# Nanobody variants against a Flavobacteriaceae AIG2-like protein

A phenylalanine closes the target chain, placing an aromatic ring just beyond a short helix. The target is a gamma-glutamylcyclotransferase AIG2-like domain-containing protein from Flavobacteriaceae, possibly a single domain of it, and the binder is a 124-residue nanobody. All structures and binding outcomes here are predictions, with no measurement behind them.

Target sequence: MHVFVYGTLMNDFKNSIAEFLRNNSTFIGKGITNGEIYDLGSFPGAVFDENSFNTIYGEVYKITSNIEAVISALDTYEGINDPTFNYYEKKEAFIQVHTTQIKASVYHFKKCPNGFKRIESGDYSKYLDSF

Starting nanobody: EVQLVESGGGLVQPGGSLRLSCAASGFKFRRYAMSWVRQAPGKGLEWIGRIFARGTTYYNPSLESLVTISRDNSKNTLYLQMNSLRAEDTATYYCAREHYKAYRPRDLYALDVWGQGTTVTVSS

Predicted starting complex, target first:
Amino acid sequence: MHVFVYGTLMNDFKNSIAEFLRNNSTFIGKGITNGEIYDLGSFPGAVFDENSFNTIYGEVYKITSNIEAVISALDTYEGINDPTFNYYEKKEAFIQVHTTQIKASVYHFKKCPNGFKRIESGDYSKYLDSF
Amino acid sequence: EVQLVESGGGLVQPGGSLRLSCAASGFKFRRYAMSWVRQAPGKGLEWIGRIFARGTTYYNPSLESLVTISRDNSKNTLYLQMNSLRAEDTATYYCAREHYKAYRPRDLYALDVWGQGTTVTVSS
Repeated sequence: MHVFVYGTLMNDFKNSIAEFLRNNSTFIGKGITNGEIYDLGSFPGAVFDENSFNTIYGEVYKITSNIEAVISALDTYEGINDPTFNYYEKKEAFIQVHTTQIKASVYHFKKCPNGFKRIESGDYSKYLDSF
Repeated sequence: EVQLVESGGGLVQPGGSLRLSCAASGFKFRRYAMSWVRQAPGKGLEWIGRIFARGTTYYNPSLESLVTISRDNSKNTLYLQMNSLRAEDTATYYCAREHYKAYRPRDLYALDVWGQGTTVTVSS
């Protein structure tokens, strides 16, 4: 089970859900995929689109222990099946890691991105550090 | 160690203004949304507002005309400007760091690190 994270679950961020993921996973590598990423305030939202000319940067993890508990924690953190917080849906995307493509679960931003600032670099941690 | 320290409280006359500061250390301040919360004597906690990393603010509608939240990421400092203060604004004021997915900071359990508070007294 592979997951691609592009926001507050990345290694460069300290939070308990991100630590739970990392403690139960193997880091496969930094990855890129096609799409756009937006600043939603406290967290980003990525629109994964294989036809996009823009890039999303992130990290690929393989979950190796406590798989159901880790997936449940990630889904809860991202509001999956939460009628009051429904910005994301789970889908799969192909992530380029070095010379290899890996199919991974992603949290796709499903709302209209109009009105949110697009992060032109596609790199959320670098974006936050510019401020 | 993650730390938030408020300052700038004190005695102010009704109609006066005051600016509170919150010094952050031990974490990457610029990456977090931050909130201000207050507690009047003998009352519950009241969320004042929030500010995102890029500077966008949202306020409790009942306090919106009273307050302005700002931040200086180069100084790791959060600010609360209060104007036209009234006796009912007497409270201990806390800064707090939001959990990354804090879409409901008004519920207060989405705030994971709190300062010790600074007391503002509005009295003639």

Numbering runs sequentially along each chain and follows no antibody scheme. Each round mutates the parent, meaning the best design so far. The starting nanobody cannot be placed reliably on the target, so its contacts are unknown.

## Round 1: Lys101→Asn

In the binder's CDR3, a long cationic side chain becomes a short neutral amide. Predicted affinity is lower. The variant has no dependable pose either, so the loss cannot be traced to a contact.

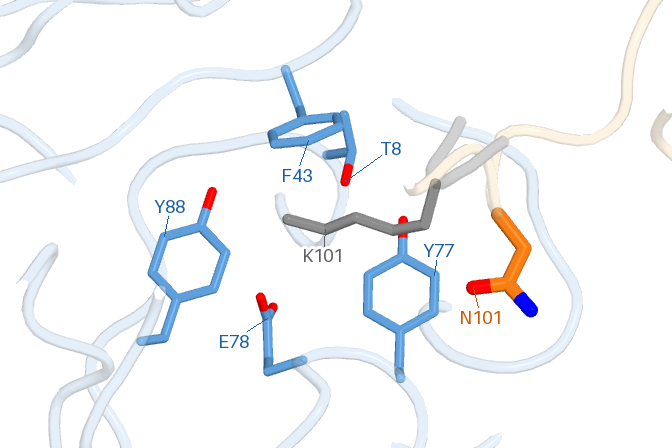
Lys101→Asn, with the old side chain gray, the new one orange, and target residues including Phe43, Tyr77 and Glu78 blue. In every panel, a dashed line is a polar contact in that particular model; only those that persist from model to model count as bonds in the text.

## Round 2: Lys101→Leu/Arg104→His

Two CDR3 charges give way to an aliphatic group and a mostly neutral ring. The pair is computed to be unfavorable. Placement stays uncertain, and the two effects cannot be separated here.

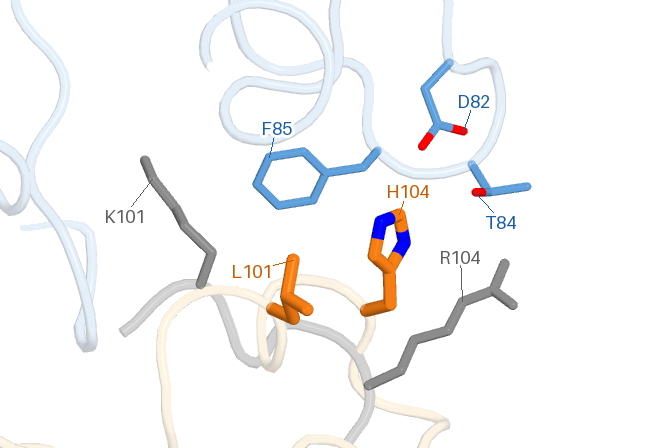
Lys101→Leu/Arg104→His with target Asp82, Thr84 and Phe85, the parent superposed on the new pose.

## Round 3: Arg54→Lys

This CDR2 mutation keeps the positive charge while exchanging guanidinium for an amine. The variant is expected to be a weaker binder. Charge alone apparently does not describe this position, though no trustworthy structure shows why.

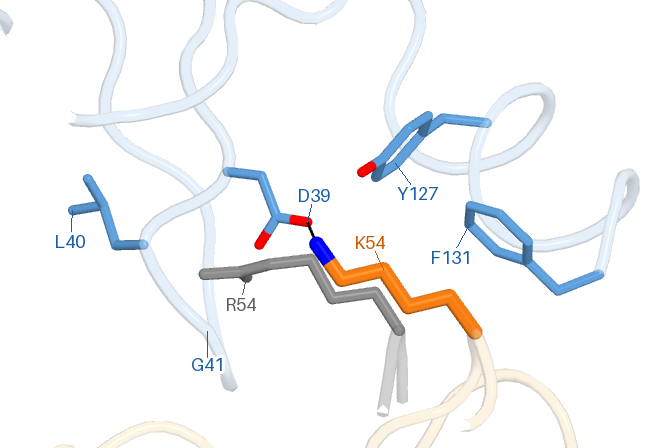
Arg54→Lys with target Asp39, Gly41 and Phe131.

## Round 4: Phe52→Trp/Lys101→Trp

Bulky indoles enter both CDR2 and CDR3. Together they are predicted to diminish binding. The added aromatic surface does not settle the nanobody into a defined orientation.

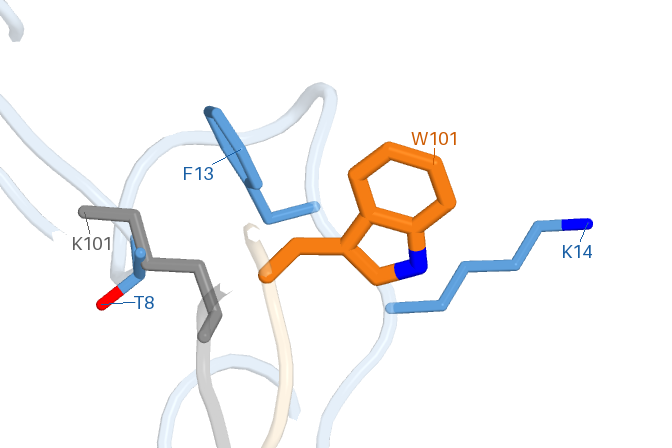
Lys101→Trp with target Thr8, Phe13 and Lys14, the parent superposed on the new pose.

## Round 5: Phe52→Tyr/Arg54→Gly/Tyr103→Asp

CDR2 gains a hydroxyl and sheds an arginine, while a CDR3 ring becomes a carboxylate. The result is a poorer predicted binder. Its binding mode is unresolved, and any of the three mutations could be responsible.

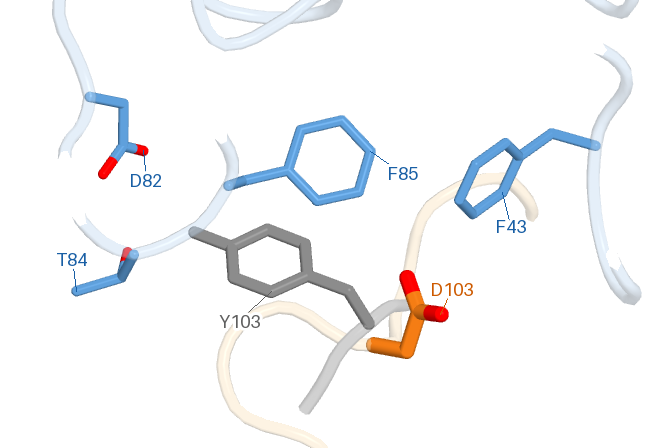
Tyr103→Asp with target Phe43, Asp82, Thr84 and Phe85.

## Round 6: Arg30→Gln/Lys101→Tyr

Basic residues in CDR1 and CDR3 become neutral ones that can still form hydrogen bonds. Predicted affinity falls, and there is no credible interface to interpret.

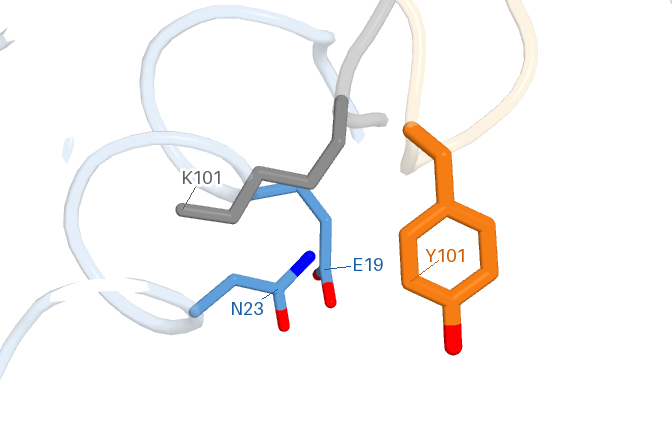
Lys101→Tyr with target Glu19 and Asn23, the parent superposed on the new pose.

## Round 7: Lys101→Leu

The leucine from round 2 now comes alone, with binder Arg104 intact. It is computed to be unfavorable. The pose remains doubtful, but hydrocarbon alone seems an inadequate substitute for this lysine.

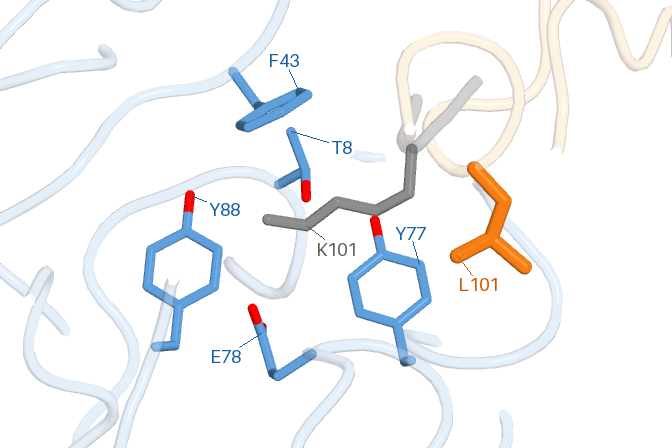
Lys101→Leu with target Phe43, Tyr77, Glu78 and Tyr88.

## Round 8: Arg50→Tyr/Tyr100→Gln

CDR2 acquires an aromatic ring and CDR3 gives one up. This combination is expected to bind more weakly. The modelled complex is too uncertain to offer a cause.

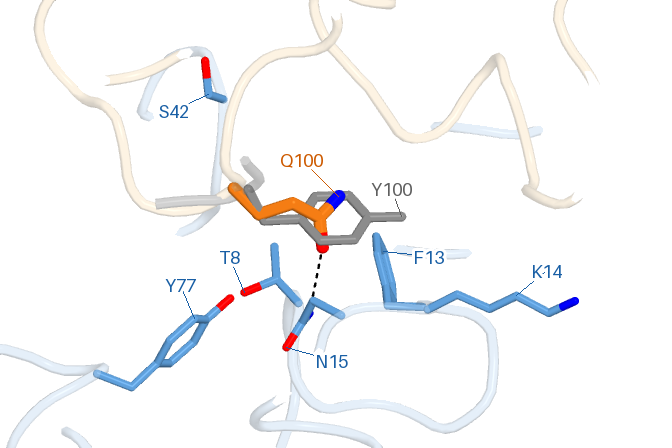
Tyr100→Gln with target Phe13, Asn15, Ser42 and Tyr77.

## Round 9: Arg54→Gly/Lys101→Trp

A flexible glycine in CDR2 accompanies a large ring in CDR3, removing two positive charges. Binding is predicted to diminish, and the nanobody still finds no clear seat on the target.

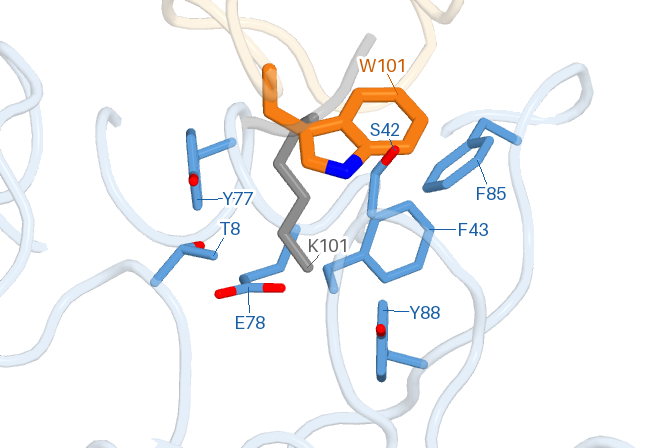
Lys101→Trp with target Phe43, Tyr77, Glu78 and Phe85.

## Round 10: Phe52→Trp

The CDR2 ring is enlarged with no accompanying mutation. This makes a poorer predicted binder. Extra bulk may be unwelcome here, which would fit rounds 4 and 5, but no reliable geometry backs that inference.

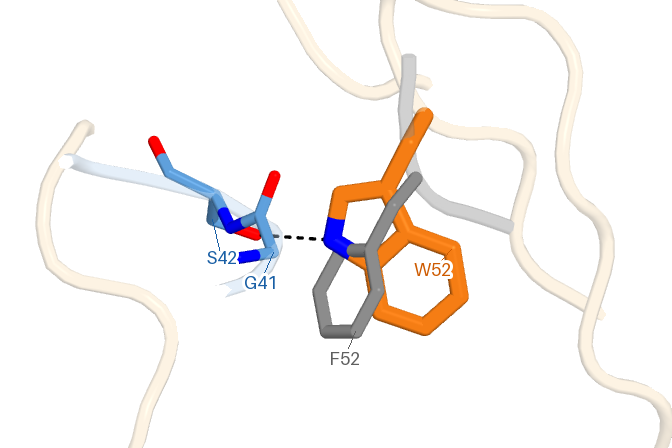
Phe52→Trp with target Gly41 and Ser42.

## Round 11: Lys101→Gly

Glycine removes this CDR3 side chain altogether and loosens the backbone. Predicted affinity is lower, with the orientation still undefined. The starting sequence remains the parent.

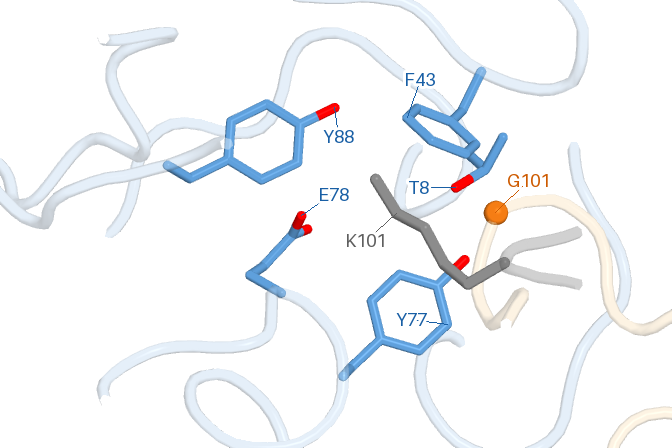
Lys101→Gly with target Phe43, Tyr77, Glu78 and Tyr88.

## Round 12: Ala53→Pro

A CDR2 alanine with no assignable contacts becomes proline. The mutation is predicted to boost binding greatly, and this variant becomes the parent.

The nanobody now adopts a well-defined pose, with its Pro53 resting against target Leu128 in the last helix. Proline restricts backbone rotation and offers a small nonpolar ring, so it plausibly both shapes CDR2 and complements the leucine. Either way, one substitution is enough for the gain.

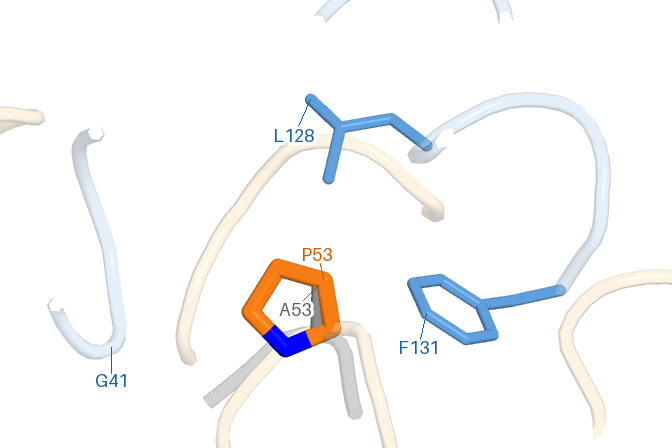
Ala53→Pro with target Gly41, Leu128 and Phe131.

## Round 13: Tyr58→Gln/Arg106→Gly

Neither Tyr58 in CDR2 nor Arg106 in CDR3 touches the target consistently. Replacing them is computed to be favorable, and both mutations are carried forward.

The new residues make no lasting contact either, and the backbone of binder Tyr100 loses a hydrogen bond to target Ser42. The contacts therefore do not explain the improvement. An indirect effect on loop shape is possible.

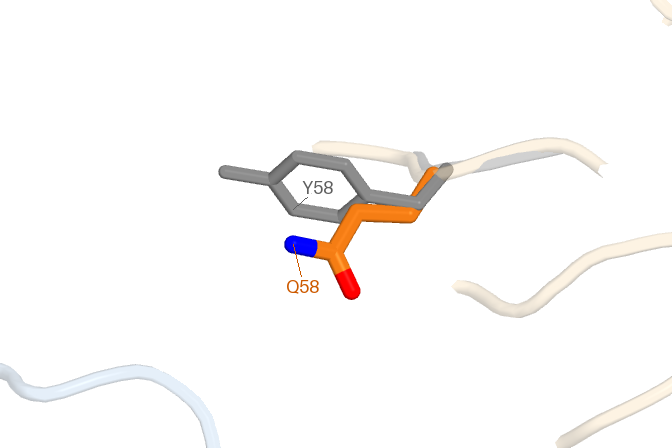
Tyr58→Gln, with no target residue near enough to be drawn.

## Round 14: Arg31→Tyr/Phe52→Leu/Arg54→Ala

In the parent's CDR1, Arg31 forms salt bridges with target Asp12 and Asp129, hydrogen-bonds to the Asp12 backbone, and lies against Phe13 and Leu128. In CDR2, Phe52 covers target Gly41, while Arg54 pairs with target Asp39 and leans on Lys117 and Phe131. The triple mutant is expected to be a stronger binder and takes over as parent.

Binder Tyr31 fits against target Asp12, Phe13, Ser125, Leu128 and Asp129, with a hydrogen bond to Asp129. Leu52 retains the contact with target Gly41, and Ala54 the one with target Phe131. Nearby, binder Lys28 now meets target Asp12, and binder Tyr32 reaches target Phe13 and hydrogen-bonds to the Lys14 backbone. Some packing is lost, between binder Asn73 and target Phe131 and between binder Tyr100 and target Thr8 and Phe13.

Tyrosine may suit this mixed patch because its ring covers nonpolar surface while its hydroxyl can serve an aspartate. Removing Arg54 might also ease repulsion from target Lys117. The credit, however, belongs to the three mutations together.

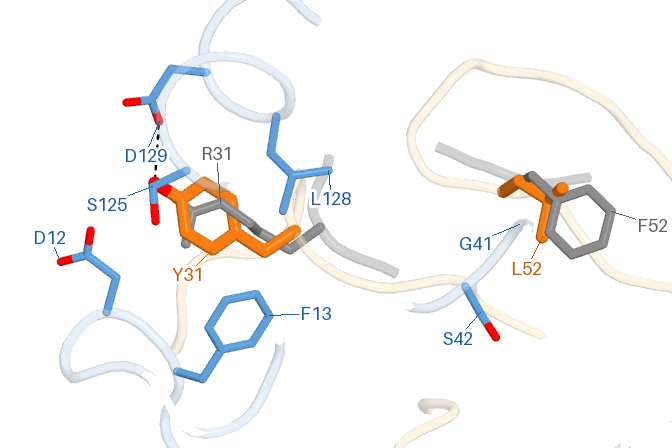
Arg31→Tyr/Phe52→Leu with target Asp12, Phe13, Gly41, Leu128 and Asp129.

## Round 15: Tyr31→Lys/Ala102→Leu

Binder Tyr31 spans the target's Asp12 loop and last helix, whereas Ala102 in CDR3 only grazes target Phe43 and Phe85. Predicted affinity is far lower with these mutations, and the parent stands.

The defined pose disappears. Lysine may be unable to replace the ring's broad packing despite the nearby acids, or leucine may crowd the two phenylalanines. This round cannot distinguish the possibilities.

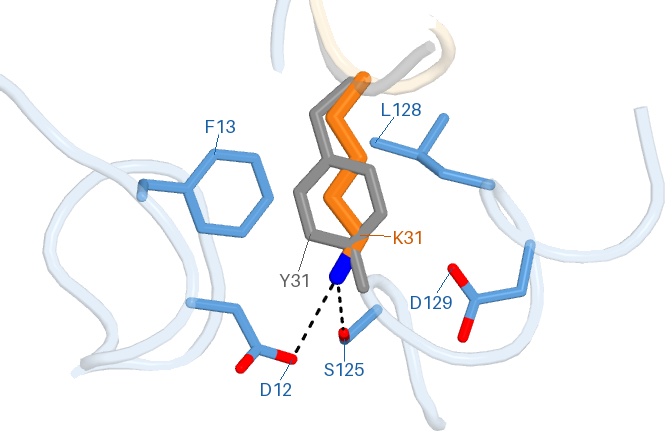
Tyr31→Lys with target Asp12, Phe13, Ser125, Leu128 and Asp129.

## Round 16: Arg30→Ser

Arg30 in CDR1 lies along target Asp129 and hydrogen-bonds to the backbones of Asp129 and Phe131. Shortening it to serine is predicted to diminish binding, so arginine stays.

Ser30 loses those bonds and merely brushes target Leu128. Binder Asn73 regains packing with target Phe131, but binder His99 leaves target Tyr77, and binder Tyr103 loses its hydrogen bond to the backbone of target Asn86. Most likely, serine lacks the reach to hold the end of the target chain.

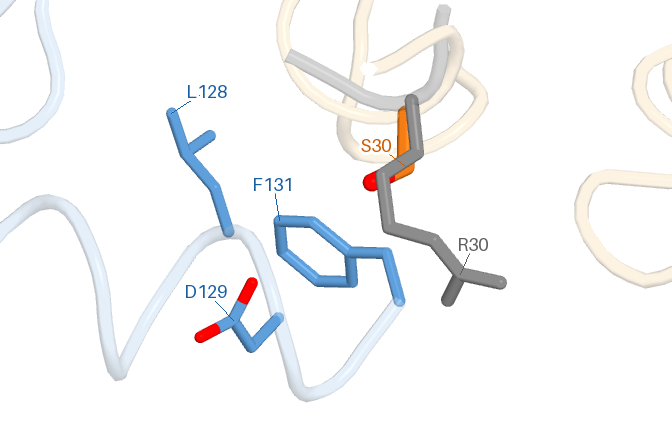
Arg30→Ser with target Leu128, Asp129 and Phe131.

## Round 17: Ala102→Ser

A hydroxyl is added to the CDR3 alanine at the fringe of target Phe43 and Phe85. Predicted affinity is essentially unchanged, and the parent is kept.

Serine touches the same rings just as lightly, suggesting that either small side chain fits. The bond from binder Tyr103 to target Asn86 is again lost, which hints that it was not the main cost in round 16.

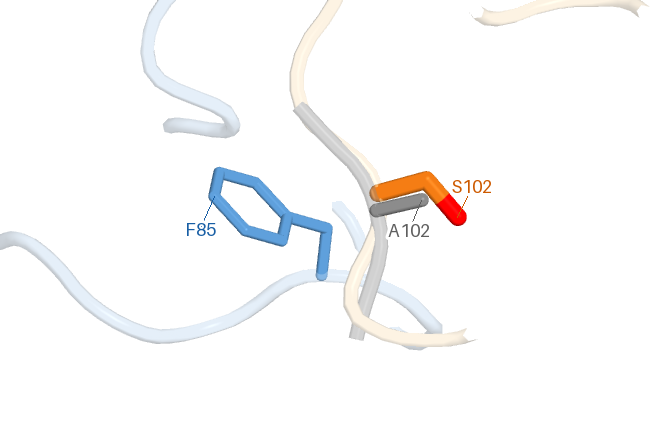
Ala102→Ser with target Phe85.

## Round 18: Tyr31→Arg/Leu52→Val/Asp112→Pro

Binder Tyr31, set between target Phe13 and Leu128, reverts to arginine. Leu52, on target Gly41, is shortened, and Asp112 in CDR3, which skims target Asn15, becomes proline. The combination is computed to be unfavorable and is not retained.

Arg31 recovers its earlier contacts, including both salt bridges. Val52 still meets target Gly41, and Pro112 has no persistent partner. Binder Arg50 gains a hydrogen bond to target Ser42, and binder Tyr100 returns to target Thr8, but the contacts that binder Lys28 and Tyr32 acquired in round 14 vanish. Their coming and going with Tyr31 suggests that it helps seat CDR1, although valine or proline could also account for the decline.

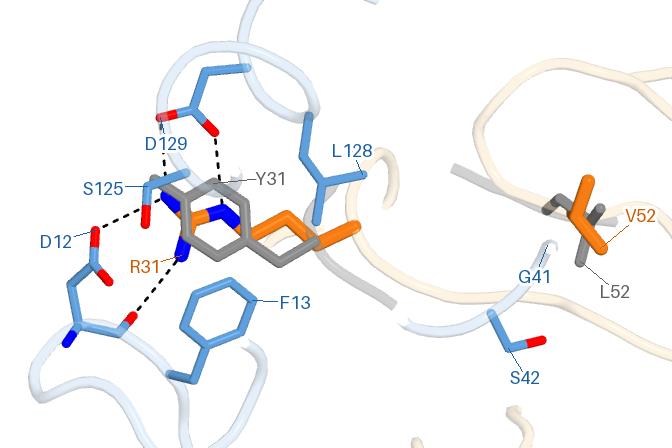
Tyr31→Arg/Leu52→Val with target Asp12, Phe13, Gly41, Leu128 and Asp129.

## What the target wants from a binder

The best design is that of round 14, a far better predicted binder than the start, with a confidently modelled interface. It carries Arg31→Tyr/Phe52→Leu/Ala53→Pro/Arg54→Ala/Tyr58→Gln/Arg106→Gly.

Final nanobody: EVQLVESGGGLVQPGGSLRLSCAASGFKFRYYAMSWVRQAPGKGLEWIGRILPAGTTQYNPSLESLVTISRDNSKNTLYLQMNSLRAEDTATYYCAREHYKAYRPGDLYALDVWGQGTTVTVSS

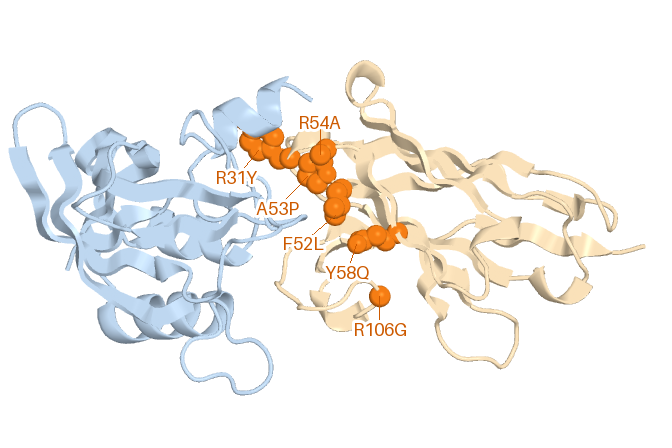
The whole final complex, with the target pale blue, the binder pale orange, and side chains that differ from the start as orange spheres.

In CDR2, the predictions favor compact nonpolar side chains. Pro53 against target Leu128 has the clearest individual support, while Leu52 on target Gly41 and Ala54 on target Phe131 are supported only as part of a group. In CDR1, they favor a long hydrogen-bond donor, Arg30, for the target's terminal backbone, and probably a polar aromatic, Tyr31, across target Phe13, Leu128 and Asp129. Binder Lys28 adds a salt bridge to target Asp12, and binder Tyr32 and Arg97 hold the backbone of target Lys14.

CDR3 covers a largely aromatic surface. Its His99 and Tyr100 meet target Tyr77, and its Tyr103 lies along the target loop from Thr84 to Tyr87. Binder Lys101 runs past target Phe43, Tyr77, Phe85 and Tyr88 to pair with Glu78. A long nonpolar stem with a positive tip suits that setting, which may explain why asparagine, leucine and glycine each fall short, though all were tried on a parent of uncertain pose.

The predictions argue against replacing Lys101, truncating Arg30 or putting tryptophan at binder position 52, and more tentatively against bulk at position 102. They also caution against judging a design by its salt bridges alone, since the preferred one gives up those of Arg31 and Arg54 and packs more broadly through CDR1.